Stepwise mutation of a nanobody against histidinol-phosphatase

The target was a bacterial histidinol-phosphatase: MALALFDLDNTLLTGDSDHAWMEFLGSRGIVDAEEFNHRNDQFYADYVAGRLDIHAFLDFQLTPLAAHPRAQLDVWHRDYLQERVLPMISNRARALVEDHRQQGDVLVIITATNRFVTAPIATEFGIGNLLATEPEVNTDGEFTGKTVGTPCFQAGKIERLRHWLQEQQLDWQRSLQGSTFYSDSYNDLPLLETVDFPVAVNPDERLRAHATSKGWPILSLHDQ

The starting nanobody, numbered sequentially along its chain, was: EVQLLESGGGEVQPGGSLRLSCAASGFTVSDYFMSWYRQAPGKQREWVSTISPLGLTSYAESVKGRFTISRDNAKNTLYLQMSSLRAEDTAVYYCATYDVRPGVLVLNRPPYWGQGTLVTVKP

Co-folded model of the target and the binder:
């Protein structure tokens, strides 16, 4: 029994759940599509360059959550799942998850995308362990537009995993023995270098170069 | 109490068809991640097919195009329609479900299994 850790966006999904959520909101007139896309493109460019201000990005992404009642967000999210997310789940990604499941591995999705967007997606993979960026919720159950705790991004993924293992009363070193992590992004390099079996999945240019240099497996889970 | 009961197995000629059923009790099949597995004599249990709560179906490469997973929510029953059966499909077939409630820790939570139903594809 070993940890099998999965990044979600562009790894288990053939696209980005956060980007798809923002596009969905724009397509429904919930946000100004042109303004949001412009700001999102700027954040994406910073992400690609390795210079993303994660806190500024999360404030931007969480603003629509704070602007609407949770009940309405849930209705929209159901449509978003059907329209945008299900088409991004490939048979190859499902088969990879099932390989680890039948080996008895502990399956964990670990993602910078917030829990509101990602929790129902984790359910569609049959994965109950989700480490995601946590949106703050007030006493009425409504989103505040802020995050709680460490964003699940870059080295923050290590902090979130360590805390989660501690809550399970599991030893860090023993839990990482035989562990696997699947990711597409150089931004995940801190956690990739921490696990026993790092695997690059449809990697960006920087991660591909690093994986090749280190002899890490490179997989394709998306269409050939 | 969660219970899964498979039926519909039997002997069939090569190229034939069978429909397996998995009657579920103690939970609603449409709320759960449901799978079929099989185990041939002397081999490890292998994944065959899955249907997610939202109805997304997935298949192992060895059965893709020949097997169809489905469910009937009114009967709380999972199905596996098998066609173009081959000798290598001979196995005990099991249905399974996993508790995947969001935000709930599932570490050390075992899957629920049925007892299995035997499918034999004759020479």
């Amino acid at each position: 029994m070993a940890l099998a850790l999965f990044d979600l966006d562009n790894t288990l999904l053939t696209g980005d759940s956060d980007h798809a959520w923002m596009e969905f909101l724009g397509s429904r007139g919930i946000v100004d599509a042109e303004e949001f896309n412009h700001r999102n493109d700027q954040f994406y460019a910073d992400y690609v360059a390795g210079r993303l201000d994660i806190h500024a990005f999360l404030d931007f992404q969480l603003t629509p959550l704070a602007a609407h009642p949770r009940a309405q967000l849930d209705v929209w999210h159901r449509d978003y799942l059907q329209e945008r997310v299900l088409p991004m789940i490939s048979n190859r990604a499902r088969a990879l998850v099932e390989d680890h499941r039948q080996q008895g591995d502990v399956l964990v999705i670990i993602t910078a995308t917030n829990r509101f967007v990602t929790a129902p997606i984790a359910t569609e993979f049959g994965i109950g362990n989700l480490l995601a960026t946590e949106p703050e919720v007030n006493t009425d159950g409504e989103f505040t537009g802020k995050t709680v705790g460490t964003p699940c991004f870059q080295a923050g993924k290590i902090e979130r995993l360590r805390h989660w293992l501690q809550e399970q009363q599991l030893d860090w070193q023993r839990s990482l023995q035989g562990s696997t992590f699947y990711s597409d992004s150089y931004n995940d390099l801190p956690l990739l270098e921490t696990v026993d079996f790092p695997v690059a999945v449809n990697p960006d240019e920087r991660l591909r170069a690093h994986a090749t240099s280190k002899g890490w497996p490179i997989l394709s889970l998306h269409d050939q | 109490e969660v219970q899964l009961l498979e039926s519909g197995g039997g002997e069939v000629q090569p190229g034939g068809s069978l429909r397996l059923s998995c009657a579920a009790s103690g939970f609603t099949v449409s709320d759960y991640f449901m799978s079929w597995y099989r185990q041939a004599p002397g081999k490890q249990r292998e994944w065959v097919s899955t249907i997610s709560p939202l109805g997304l179906t997935s298949y192992a490469e060895s059965v893709k195009g020949r097997f169809t997973i489905s469910r009937d929510n009114a009967k709380n029953t999972l199905y596996l329609q098998m066609s173009s059966l081959r000798a290598e499909d001979t196995a005990v077939y099991y249905c399974a479900t996993y508790d995947v409630r969001p935000g709930v820790l599932v570490l050390n939570r075992p899957p629920y299994w049925g007892q299995g139903t035997l499918v034999t594809v004759k020479p």

All structures and changes in binding described here were computed predictions, and none was measured.

Step 1 changed P to M at position 102 and V to A at position 104, both in the binder's CDR3. The pair likely disfavored complex formation by a wide margin. P102 had made no consistent contact, and V104 had only grazed the target's G128 and N129. The variant could not be placed reliably on the target, so its contacts offered no explanation. The starting design remained the running best.

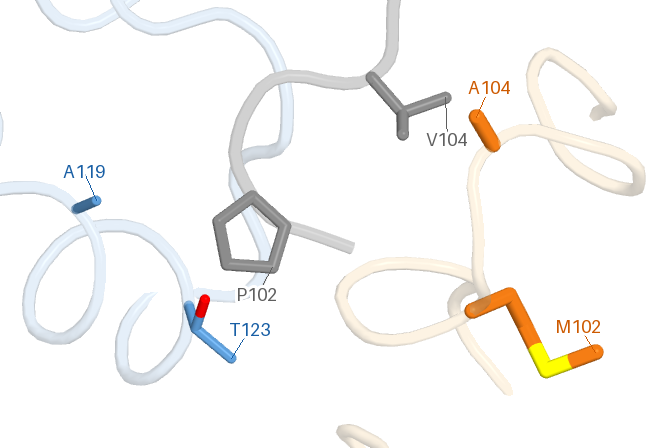
P to M at position 102 and V to A at position 104, overlaid on the earlier pose, with old side chains gray, new ones orange, and target A119 and T123 blue. Dashes in these pictures mark polar contacts in a single prediction; the text goes by what most predictions agree on, which may be fewer bonds.

Step 2 combined Y to F at position 98 with P to M at position 102, which left the nanobody a much weaker predicted binder. Y98 had rested against the target's R101. Phenylalanine kept the ring and lacked only the hydroxyl, but without a dependable model of the complex the loss could not be traced to either mutation. Neither was kept.

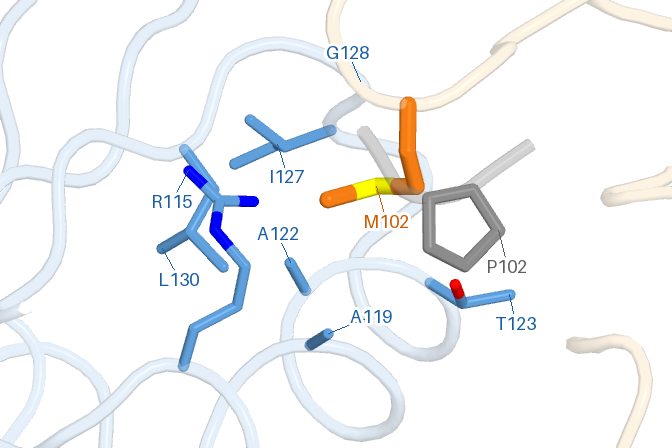
P to M at position 102, with target residues including A119, G128 and L130.

Step 3 introduced S to N at position 52 and Y to W at position 98. With these in place, modelled binding was far weaker than for the running best. S52, in CDR2, had hydrogen-bonded to the target's E124, while Y98 had lain against target R101. Both replacements were larger and may have crowded these sites, although the variant's pose was too uncertain to tell. Both were discarded.

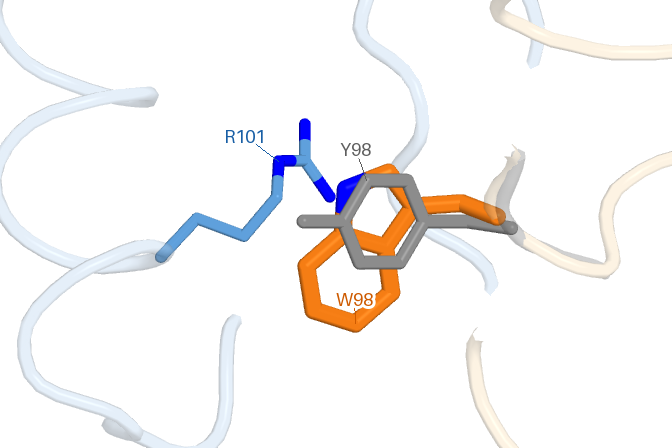
Y to W at position 98, overlaid on the earlier pose beside target R101.

Step 4 changed F to L at position 33 and V to S at position 106, and the pair was expected to make binding much stronger. F33, in CDR1, had spread across the target's R94, E98, E124, F125 and G126, whereas L33 touched only G126. Binder S106, like the valine before it, merely brushed target N129. Elsewhere, the backbone of binder T57 gained a hydrogen bond to target R94. A smaller, more flexible side chain at position 33 may have let the surfaces settle together better, but the mutations were not tested separately. This variant became the running best.

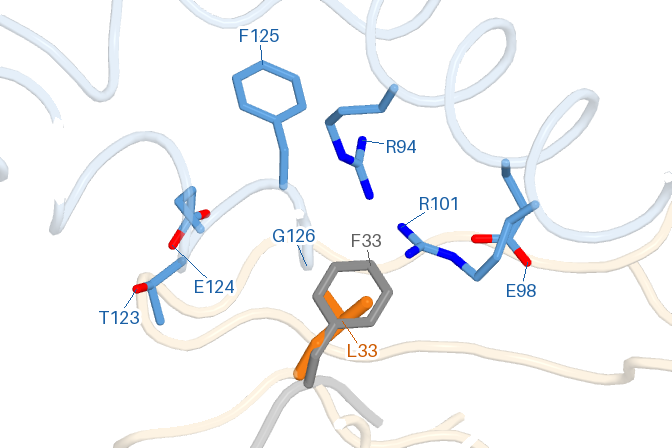
F to L at position 33, with target residues including R94, E98, F125 and G126.

Step 5 examined P to L at position 53 and R to K at position 101 of the binder, and the prediction was reduced binding. P53 had fitted against the target's T123 and E124, but leucine retained only T123. The binder's R101 had skimmed target G128, and lysine found no regular partner. Binder L33 also lost its contact with target G126. Proline's rigid ring may have helped to shape CDR2 for this surface, though either mutation could have contributed. The running best was unchanged.

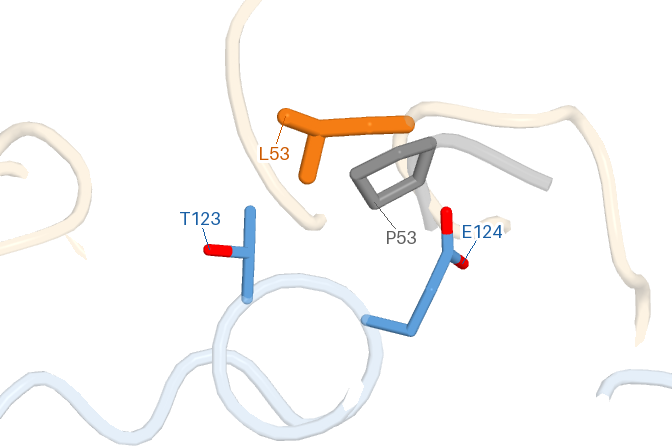
P to L at position 53, beside target T123 and E124.

Step 6 paired L to H at position 33 with P to M at position 102, and the predicted effect was much weaker binding. H33 exchanged leucine's contact with target G126 for packing against target E124 and a hydrogen bond to its backbone, while M102 settled against target G128. In CDR2, however, P53 lost its contact with E124 and L54 lost its backbone hydrogen bond to the same residue. The new bond thus seemed to come at the expense of existing interactions. The pair was dropped.

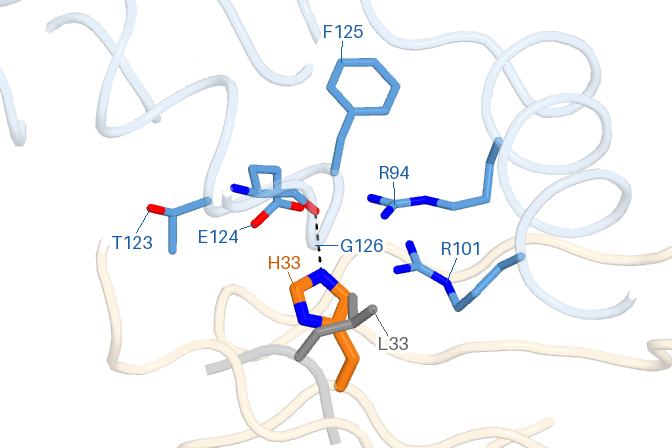
L to H at position 33, with target residues including E124 and G126.

Step 7 tried L to H at position 33 with V to A at position 104, which likely disfavored complex formation strongly. H33 hydrogen-bonded to the target backbone at T123, E124 and G126, and A104 lost valine's faint contact with target G128 and N129. Binder P53 and L54 gave up the same interactions with E124 as before. A polar group must shed water to enter an interface, so added hydrogen bonds need not bring a net gain. The design from step 4 stood.

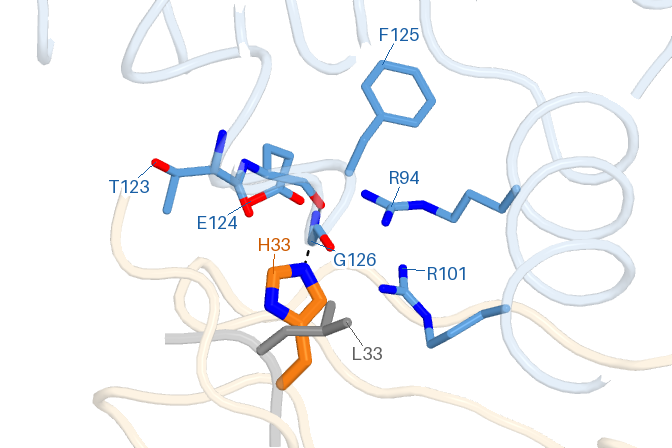
L to H at position 33, with target residues including T123, E124 and G126.

Step 8 changed Y to W at position 32 and Y to F at position 98, leaving the nanobody a stronger predicted binder. Neither residue at position 32 made lasting contact, and F98 lay against target R101 as tyrosine had, suggesting that the hydroxyl was dispensable. In the binder's framework, Y37 gained contact with target Q102, while W47 traded Q102 for target R94 and A95. Binder T57 lost its bond to R94. These exchanges did not reveal which mutation mattered, and both were carried into the new running best.

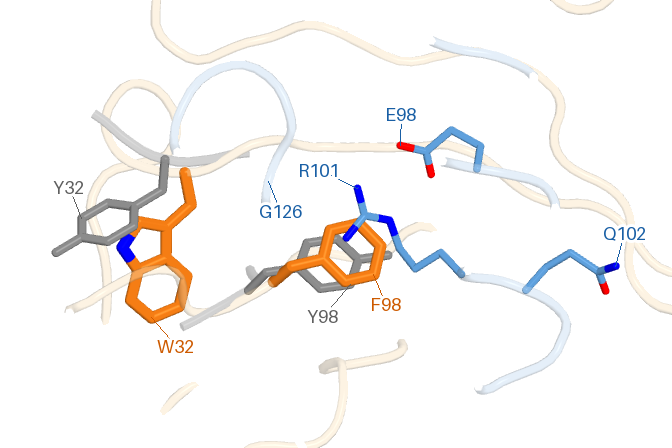
Y to F at position 98 and Y to W at position 32, with target E98, R101, Q102 and G126.

Step 9 applied L to H at position 33 and V to A at position 104 to this new background. With them in place, computed binding was far weaker than for the running best. L33 had by now lain against both F125 and G126 of the target, and histidine kept only G126. Position 104 stayed at the fringe of the interface. Binder P53 and L105 lost contact with target E124 and Q168, respectively, and binder S106 lost a hydrogen bond to target N129. The mutations were not retained.

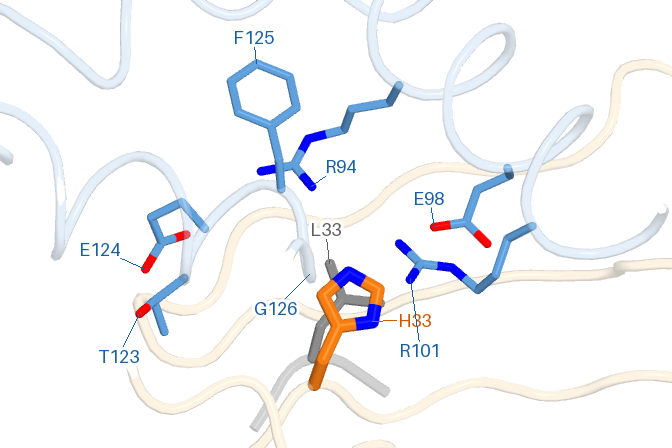
L to H at position 33, with target residues including F125 and G126.

Step 10 joined L to H at position 33 with S to V at position 106, and the expected result was weaker binding. H33 preserved the packing against target F125 and G126 and added hydrogen bonds to the nearby target backbone. S106 had bonded to target N129 through both backbone and side chain, whereas valine, which has no hydroxyl, simply leaned on target G128. Either burying a polar ring or losing the bonds to N129 could have been costly. The running best stayed as it was.

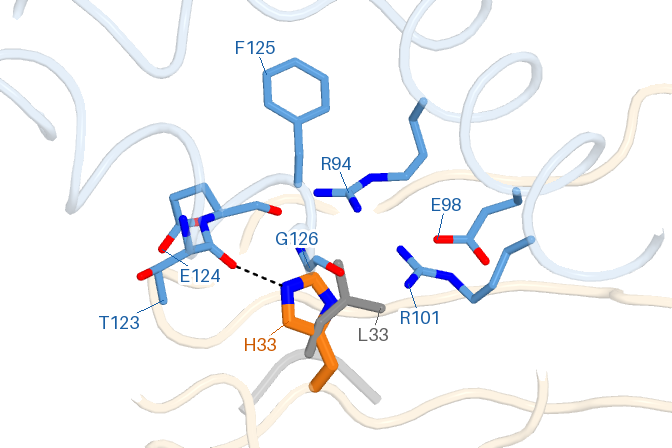
L to H at position 33, with the target stretch from T123 to G126.

Step 11 revisited L to H at position 33 with P to M at position 102, and the prediction was sharply reduced binding. H33 touched target G126 but no longer F125, and M102, like proline, had no stable partner. Binder F98 gained contact with G126. These modest changes did not account for so large a loss. The variant was set aside.

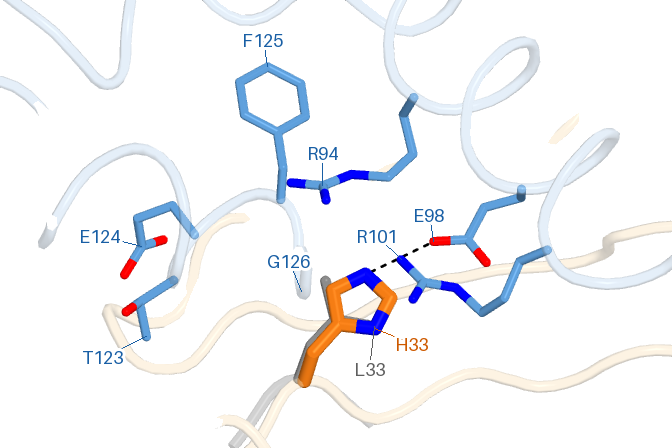
L to H at position 33, with target residues including R101, F125 and G126.

Step 12 combined V to F at position 29 with P to M at position 102, and the likely effect was that predicted binding became neither stronger nor weaker. Position 29 remained out of steady contact, while M102 reached the target's A119, G128 and L130. The binder shifted, rearranging its contacts around target R94. Since methionine was tolerated here, histidine was the more probable cause of the loss in step 11. With no advantage predicted, neither mutation was adopted.

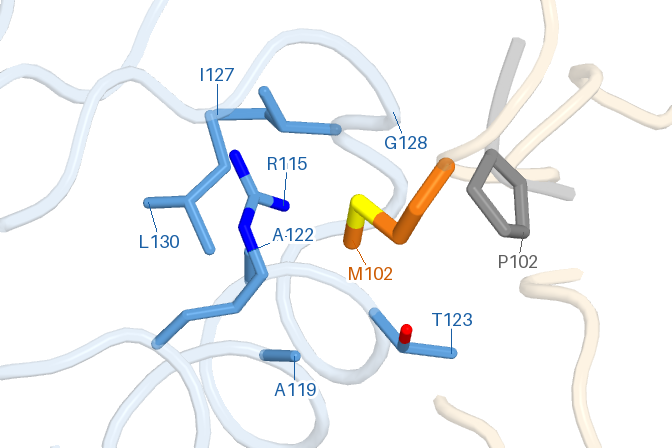
P to M at position 102, with target residues including A119, G128 and L130.

Step 13 changed L to H at position 33 and T to A at position 57, which likely made complex formation far less favorable. L33 had sat against target F125 and G126, whereas T57 had no persistent contact in the running best. No trustworthy pose emerged to explain the result, although it agreed with the other variants containing H33. The design from step 8 was retained.

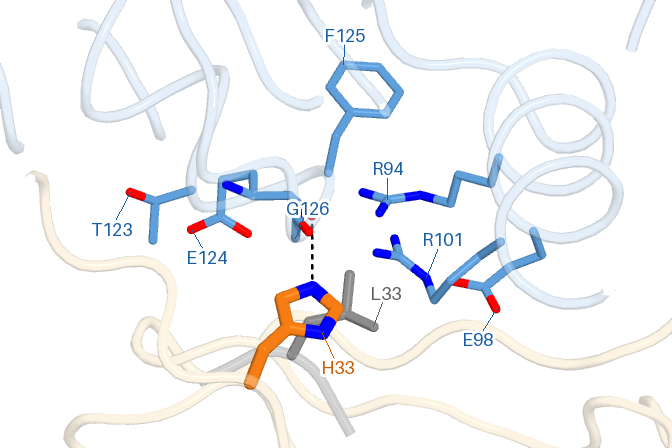
L to H at position 33, with target residues including R94, F125 and G126.

Step 14 introduced D to T at position 31 and F to E at position 98, leaving a much weaker binder by prediction. Position 31 only grazed target T123 before and after. F98 had packed against target R101, but glutamate scarcely reached it despite the opposite charge, and binder V100 lost contact with target T123. This arginine seemed better served by a broad aromatic face than by an acid, although the mutation at position 31 could not be excluded as a cause. Both were rejected.

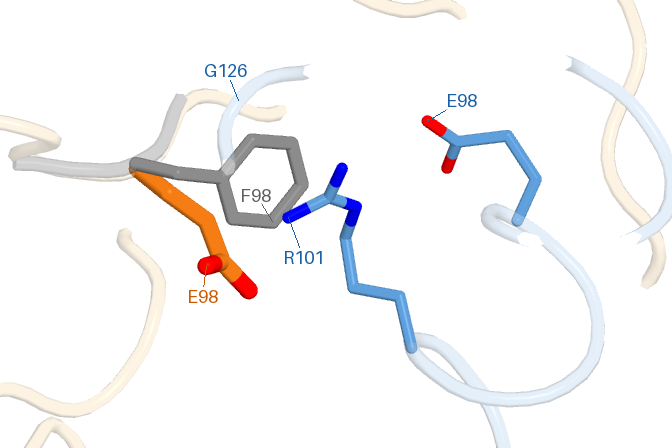
F to E at position 98, with target E98, R101 and G126.

Step 15 changed L to I at both positions 33 and 105. With these in place, predicted binding was about the same as for the running best. I33 kept the contacts with target F125 and G126, consistent with a site that accepted either aliphatic shape. I105 held on to target Q168 but lost W164, and binder S106 lost its backbone bond to target N129, without evident net cost. The leucines were kept.

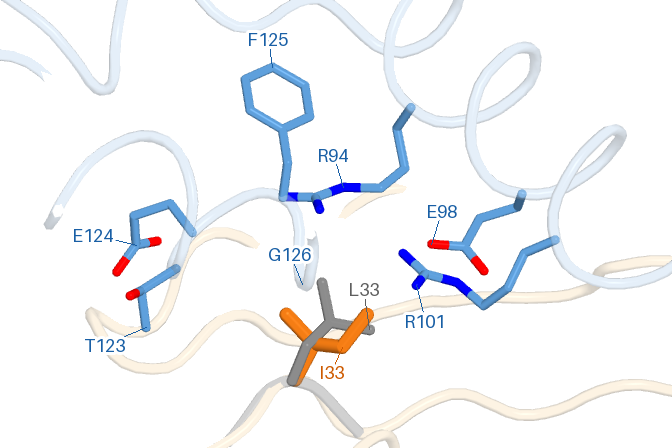
L to I at position 33, with target residues including F125 and G126.

Step 16 paired S to F at position 35 with L to N at position 54, and together they were expected to make binding weaker. F35 pressed against target E98, which serine had hardly reached. L54 had nestled against the target's L81, L86 and E124, whereas asparagine bonded to E124 but abandoned both leucines. The pose shifted, and binder L33 parted from target F125 and G126. Lost hydrophobic packing, added bulk at position 35, or both may have been responsible. Neither mutation was carried forward.

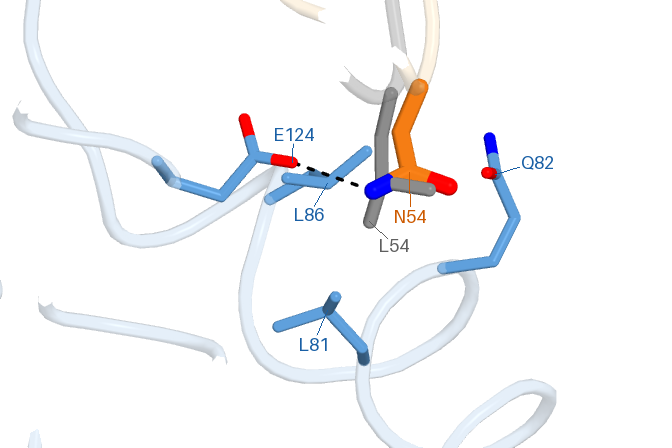
L to N at position 54, with target L81, Q82, L86 and E124.

The best design overall came from step 8 and was predicted to bind far better than the start. It carried Y to W at position 32, F to L at position 33, Y to F at position 98 and V to S at position 106.

Its sequence was: EVQLLESGGGEVQPGGSLRLSCAASGFTVSDWLMSWYRQAPGKQREWVSTISPLGLTSYAESVKGRFTISRDNAKNTLYLQMSSLRAEDTAVYYCATFDVRPGVLSLNRPPYWGQGTLVTVKP

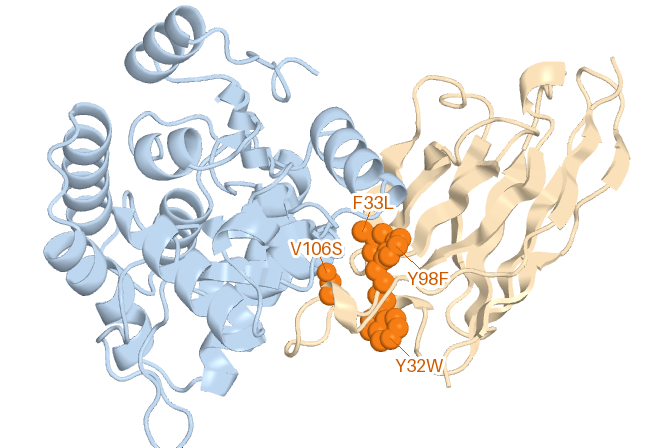
The final complex, with the target pale blue, the binder pale orange and the side chains that differ from the start as orange spheres.

Taken together, the predictions favored a binder that fitted closely around the target's T123 to G126. This meant leucine or isoleucine at binder position 33 and an intact CDR2, with a small hydrogen-bonding S52 facing target E124, a rigid P53 beside it, and a hydrophobic L54 against target L81 and L86. The aromatic framework residues Y37 and W47, never varied, covered the target helix around R94 and E98. In CDR3, the favored arrangement placed phenylalanine at position 98 against target R101, an aliphatic residue at position 105 near target Q168, and serine at position 106 bonding to target N129.

Because mutations came in pairs, these individual preferences remained inferences. The most consistent warning was against histidine at binder position 33, even when it added hydrogen bonds. More tentatively, the predictions disfavored glutamate or tryptophan at position 98, larger side chains at positions 35, 52 and 53, and a polar residue at position 54.